Mutating a nanobody against a VRR-NUC domain-containing protein

The target, a VRR-NUC domain-containing protein from a Caldilineaceae bacterium: MPRRAAKVDANQNEIVRAIRDAYGPHTVLDLSAVGGGCPDLLIGVRGKNLFAELKTATGKLTNDQIHFHDRWQGQLCVARSLDEVLRIIEMETI

The starting nanobody (VHH): QVQLVESGGGLVQAGGSLRLSCAASGFSLINLDAAWYRQAPGKEREWVAAITGRDGRTRYADSVKGRFTISRDNAKNTVYLQMNSLKPEDTAVYYCNVLSRGGNIVTGDYWGQGTQVTVSA

Predicted complex (target, then binder):
């Protein structure tokens, strides 16, 4: 079990847990295994669906992610912290 | 070059009113979502109010509903917070936050440096 992969999973798991704590258990879907530039999470809150791509502070989008982002016409965000994710959810679900 | 500047804070008696302004320079607020946050000494920053850029829908924290109104004037590139019936617990530094976008995608945000609001009993 690689420590770096586990730490990344733990950070994503912490974000998912915090969203569920704030908005309920059925508000986040983990899509990280889908591929093709698909964002990490789909967040469903207050009748809205929001894709969220999670990056570290210095992380860059891959080419596949850039292509997905350029073509997607629904709600999508790139977020680099739990605080940022929660603020974006509140703003995007008004 | 890009910045948000809050203004309009000050000292006011309980029951009084203030209007805060958040002026953007170096970028356009058109179609961008904006919010006000506040932070009292020794406390975590808390969300106060938000306004969507596309359709102007608003939402408020329960503690300020009915007393505060967020609005925008796109011609002046400015977001406002009208604060009525102020209470001592409204004392805080008030910050403006605007989500940045690349096309339809939220890519980050901008913060102002804050403006102090002090409400005396």

The site on the target combines a strand, L76 to V78, with a helix carrying E84, R87, I88, E90, M91 and E92, and the chain's last residue, I94. The starting nanobody's CDR3 pairs with the strand backbone to backbone, CDR2 covers I94, and residues from all three loops and the framework meet the helix. Numbering is sequential along each chain and follows no antibody scheme.

Nothing here is measured: the structures are predictions, and every binding outcome is inferred from them. Each trial mutates the best nanobody so far, called the reference, and is compared with it.

1. T58P/N97S changes two residues at the margin of the interface: T58 in CDR2 grazes target I94, and N97 in CDR3 grazes target R87. Predicted affinity is lower, and the starting design remains the reference. The variant has no reliable placement on the target, so its contacts are unknown. Proline may distort the CDR2 backbone, but either mutation could be responsible.

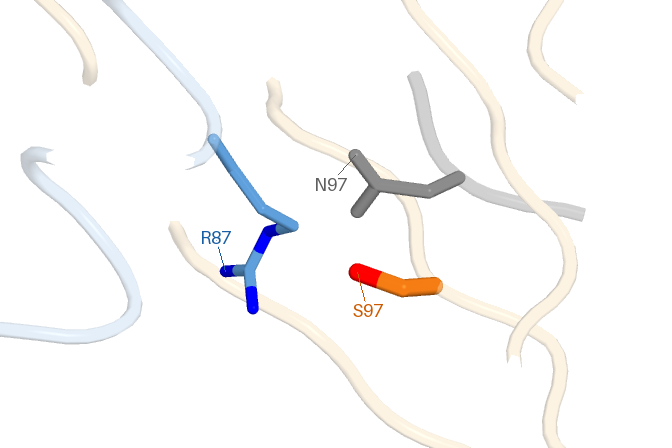
N97S beside target R87, with the old side chain in gray, the new one in orange and the target in blue. Each close-up shows one of several predicted models, with close polar atoms joined by dashes; only those that persist from model to model count as bonds in the text.

2. R57Y/R59N replaces two CDR2 arginines that lie against target I94. Binder R57 also hydrogen bonds to the I94 backbone and R59 forms a salt bridge with target E90, although they sit near the target's positive K48 and R46, respectively. The modelled interaction gets weaker, with no dependable bound arrangement. The arginines' contacts may be worth more than any relief from charge repulsion.

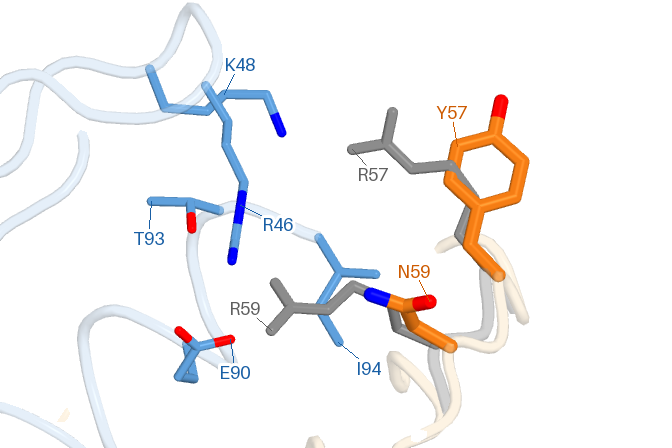
R57Y and R59N with target R46, K48, E90 and I94.

3. I105V shortens a CDR3 side chain that rests on target H69 and L76. This variant is predicted to bind more tightly and becomes the reference. V105 keeps the contact with L76 and now lies against target C77 in place of H69. Valine retains the beta branching that suits an extended backbone, and having one carbon fewer may let it settle more neatly beside the target strand.

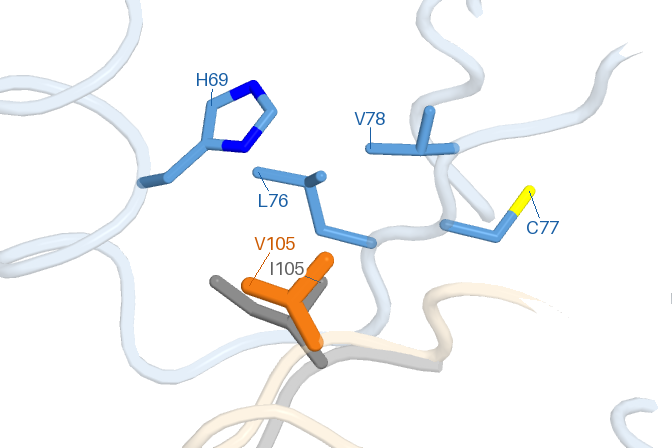
I105V with target H69, L76, C77 and V78.

4. D33N/D109E alters two aspartates facing the helix. D33 in CDR1 touches target M91 close to E92, while D109 in CDR3 forms a salt bridge with target R87 close to E84. Predicted affinity is much lower. The complex is too uncertain to read, and nothing in the earlier contacts explains why two such conservative mutations cost so much together.

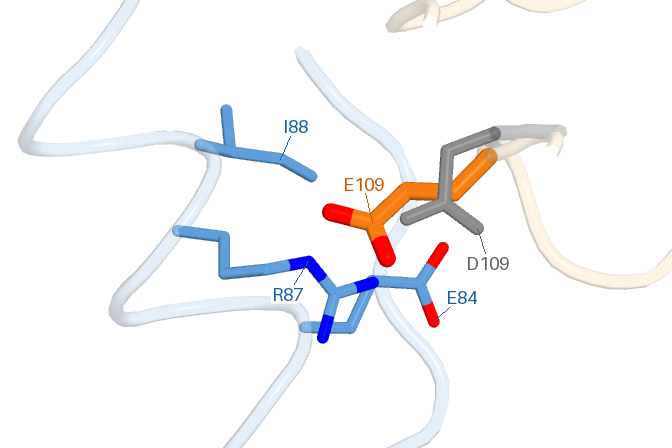
D109E overlaid on the reference pose, with target E84, R87 and I88.

5. R101H/V106I changes two CDR3 residues. R101 makes a salt bridge with target E92, and V106 forms backbone hydrogen bonds with target L76 and V78 while nestling against C77 and I88. The modelled interaction gets far weaker, and no clear binding mode emerges. Histidine is shorter than arginine and mostly neutral, so it probably loses the salt bridge. Isoleucine may also crowd the strand pairing, but the two effects cannot be separated.

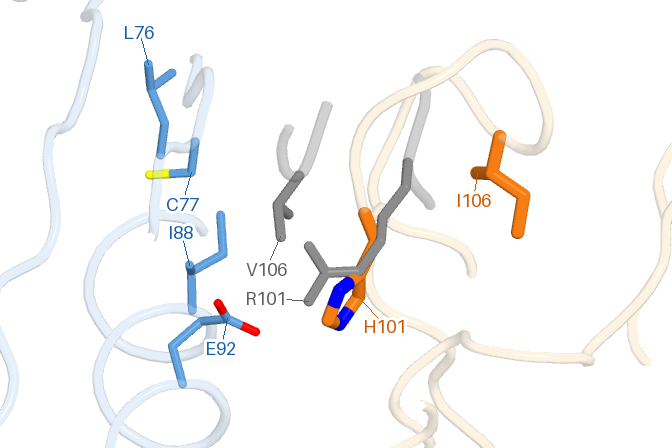
R101H and V106I overlaid on the reference pose, with target L76, C77, I88 and E92.

6. N97Y/V105L enlarges N97, which only brushes target R87 and M91, and V105, which sits on target L76 and C77. The pair is predicted to bind much more weakly. There is no trustworthy complex to inspect, but crowding is plausible: tyrosine adds a whole ring near the helix, and leucine moves the branch point outward beside the strand.

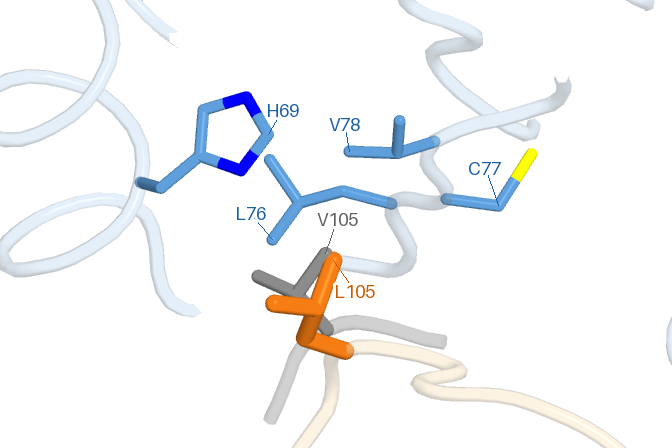
V105L with target H69, L76, C77 and V78.

7. R59Q/V105N puts neutral amides at two contact positions. R59 pairs with target E90 and leans on I94, while V105 touches target L76 and C77. Predicted affinity falls sharply, and the nanobody's position becomes uncertain. Glutamine cannot make a salt bridge, and asparagine brings a polar group to a largely nonpolar contact, so both could contribute.

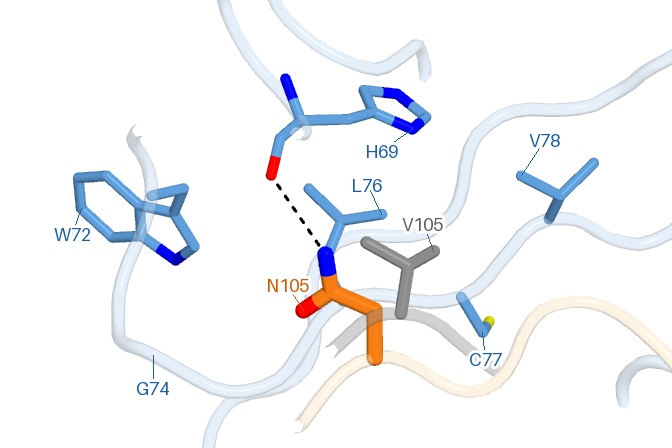
V105N among target H69, W72, G74, L76, C77 and V78.

8. N104W/T107V changes both flanks of the CDR3 segment that follows the strand. N104 hydrogen bonds to the backbone of target G74, and T107 just reaches target V78. The modelled interaction is much weaker, without a well-defined pose. A small amide suits an exposed loop backbone, and a bulky tryptophan may be unable to take over that role, though this trial does not isolate it.

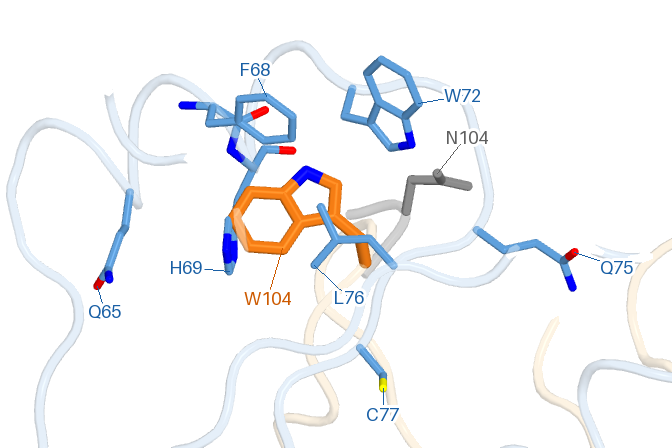
N104W overlaid on the reference pose, with target residues including F68, H69, W72 and L76.

9. A50F/R59K alters CDR2, where A50 now only skims target I94, and R59 contacts both I94 and target E90. The variant is predicted to bind more weakly. F50 presses against target E90, M91 and I94, and K59 keeps the E90 salt bridge but no longer touches I94. Binder A35 also loses its contact with M91. The ring may displace existing packing as it makes its own, so new contacts need not add up to a gain.

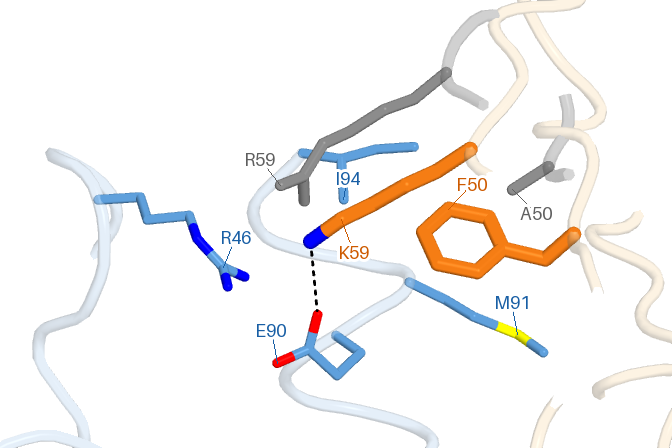
A50F and R59K with target R46, E90, M91 and I94.

10. V105R/G108D introduces charges at V105, which lies on target L76 and C77, and at G108, which has slight contact with target V78 and E84. Predicted affinity is far lower, and the variant cannot be placed with confidence. Arginine is probably too long and polar for the space valine fills, while the new aspartate could be repelled by E84.

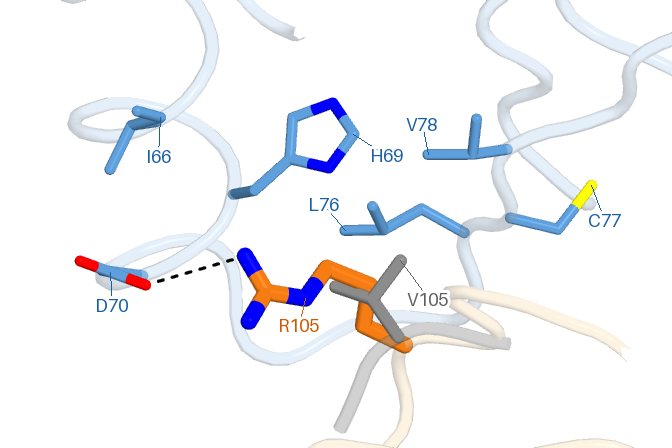
V105R with target I66, H69, D70, L76, C77 and V78.

11. N31G/D109E combines a mutation at N31 in CDR1, which has no lasting contact with the target, with a longer acid at D109, the partner of target R87. The modelled interaction gets stronger, and both mutations join I105V in the reference. G31 makes no steady contact either, and E109 keeps the R87 salt bridge, still near target E84. Binder A50 replaces A35 against target M91. These contacts do not clearly explain the gain, which might come from a freer CDR1 backbone or glutamate's reach. D109E is evidently tolerated in this pairing, despite trial 4.

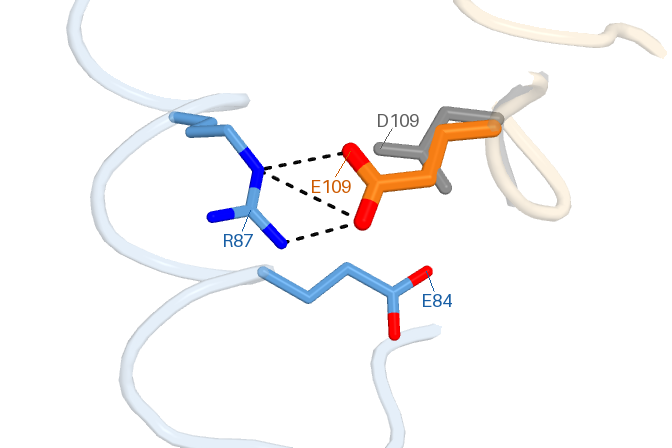
D109E with target E84 and R87.

12. D33N, on its own, removes the negative charge from a residue that touches target M91 near the acidic E92. Predicted affinity is lower, so the reference keeps D33. The local picture looks attractive: N33 hydrogen bonds to the M91 backbone and to E92, binder A35 regains M91, and binder L99 and V106 reach E92. However, binder A50 comes off M91 and R59 comes off target I94. Those losses may offset the new bonds, but the contacts alone do not settle it.

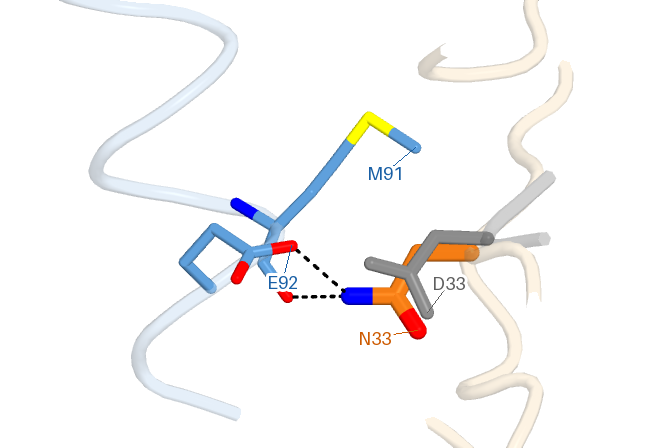
D33N with target M91 and E92.

13. V105L/E109Q reshapes the side chain lying on target L76 and C77 and neutralizes the one paired with target R87. This design is predicted to bind far more weakly, and its bound geometry is unresolved. Glutamine would ease repulsion from target E84 at the price of the salt bridge. Leucine at 105 appears in a large predicted loss both here and in trial 6, which is suggestive, though each time it has a partner mutation.

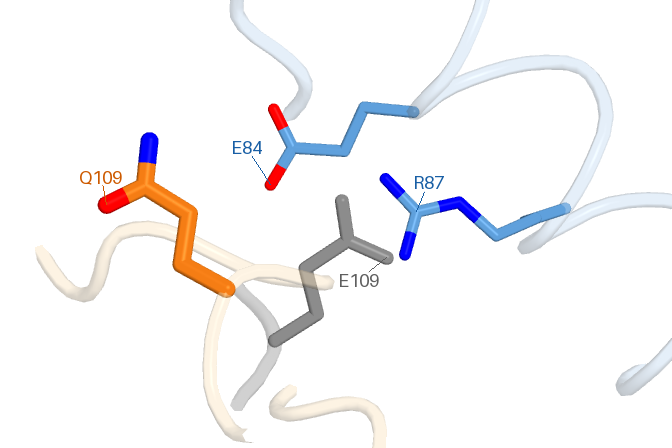
E109Q with target E84 and R87.

14. A34S adds a hydroxyl to a CDR1 residue that scarcely meets target M91. Predicted affinity is essentially unchanged, and the mutation is not carried forward. S34 has the same marginal contact, which suggests that this side chain has little direct part in the interface.

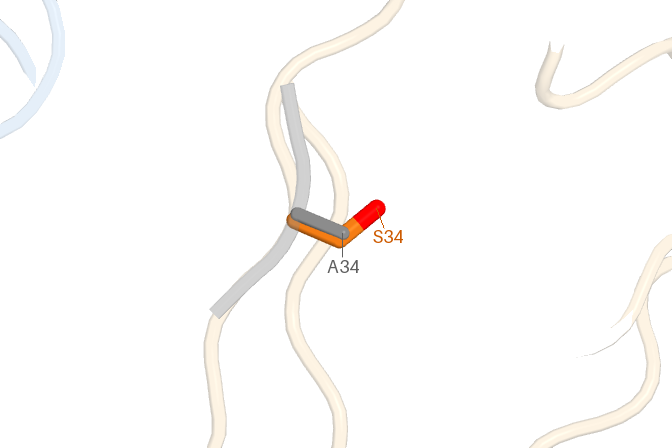
A34S, with no target residue near enough to be drawn.

15. T107V swaps a hydroxyl for a methyl at a CDR3 position in light contact with target V78 and R80. The modelled interaction stays about as strong, and the reference keeps T107. V107 still only grazes V78, and the similar shapes of the two residues probably make them interchangeable. This points to N104W as the likelier cause of the loss in trial 8, although the background differs.

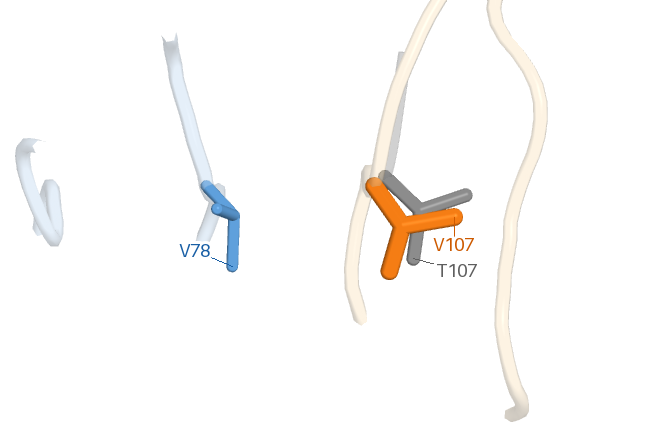
T107V beside target V78.

16. D33N/G102R changes D33, on target M91 and near E92, together with G102, a CDR3 residue without a persistent target contact. Predicted affinity is higher, and both mutations enter the reference. N33 hydrogen bonds to the M91 backbone and to E92, while R102 only brushes target L61. As in trial 12, binder A35 replaces A50 on M91, and L99 and V106 reach E92, but this time binder R59 stays on target I94. G102R is the only difference from that variant, so it helps when N33 is present. It may restrict the loop or complement the acidic helix from a distance, since its direct contact explains little.

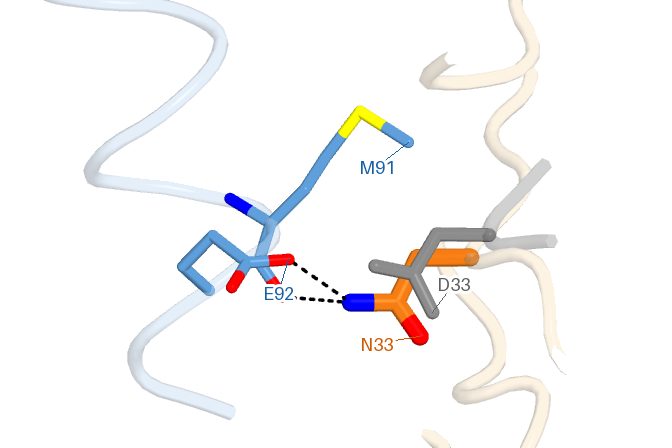
D33N beside target M91 and E92.

17. V105I restores the original isoleucine where valine now touches target H69, L76 and C77. The nanobody is predicted to bind more weakly, so valine stays. I105 keeps H69 and L76 but loses C77, and binder N104 loses its hydrogen bond to the target G74 backbone, although binder E109 gains contact with target E84. This mirrors trial 3 and suggests that one extra methyl is enough to disturb the loop's fit along the strand.

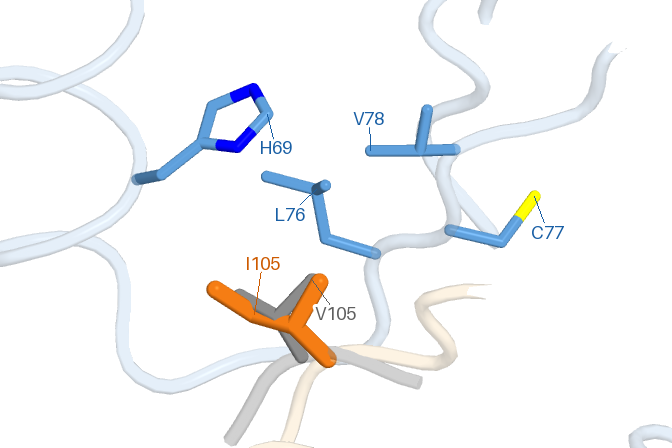
V105I with target H69, L76, C77 and V78.

18. A34S/R57K changes A34, at the fringe of target M91, and R57, which lies against target I94 and hydrogen bonds to its backbone, near target K48. Predicted affinity is about the same, and the reference stands. S34 remains marginal, while K57 loses the hydrogen bond, hardly reaches I94 and is no longer close to K48. Either the contacts of R57 are worth little, or reduced repulsion makes up for their loss.

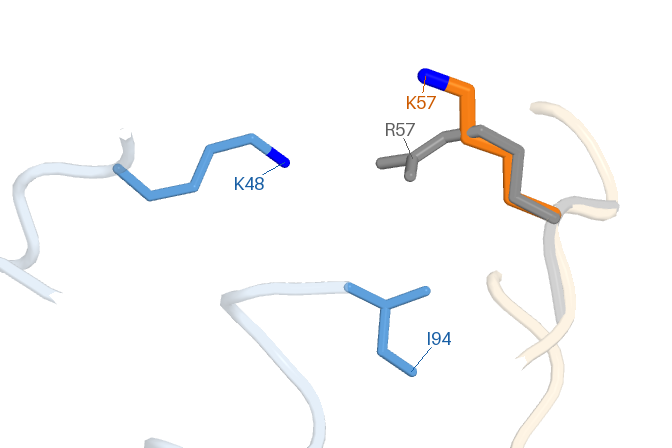
R57K with target K48 and I94.

The best design overall is the reference from trial 16, which carries N31G/D33N/G102R/I105V/D109E. It is predicted to bind much more tightly than the starting nanobody, and its interface is modelled with confidence.

Its sequence: QVQLVESGGGLVQAGGSLRLSCAASGFSLIGLNAAWYRQAPGKEREWVAAITGRDGRTRYADSVKGRFTISRDNAKNTVYLQMNSLKPEDTAVYYCNVLSRRGNVVTGEYWGQGTQVTVSA

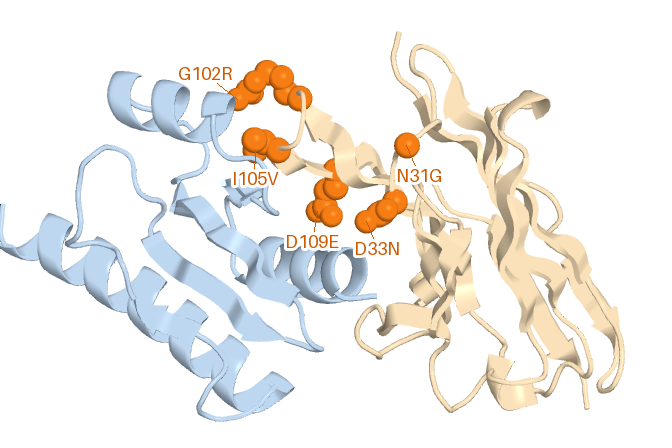
The whole final complex, with the target in pale blue, the nanobody in pale orange and the side chains that differ from the start as orange spheres.

Along the target strand, the predictions favor a compact CDR3 segment. Binder V106 pairs with the backbone of target L76 and V78, and N104 hydrogen bonds to the backbone of target Q73 and G74. Between them, position 105 gives the clearest preference: valine, small and beta-branched, beats isoleucine in both directions. Variants with leucine, asparagine or arginine at 105, tryptophan at 104 or isoleucine at 106 all have much lower predicted affinity, though each carries a second mutation.

Along the helix, the predictions favor keeping complementary charges: binder R101 for target E92, R59 for target E90, and an acid at 109 for target R87, which framework Y37 and W111 also contact. Binder A35 and L99 cover target M91, while T52, R57 and R59 surround target I94. Asparagine at binder 33 is favored together with R102 but not alone, and G31 and E109 are supported only as a pair. Conservative mutations at binder 34, 57 and 107 make little difference. What the predictions advise against is neutralizing the salt-bridge partners, or adding bulk beside the strand or at binder position 50.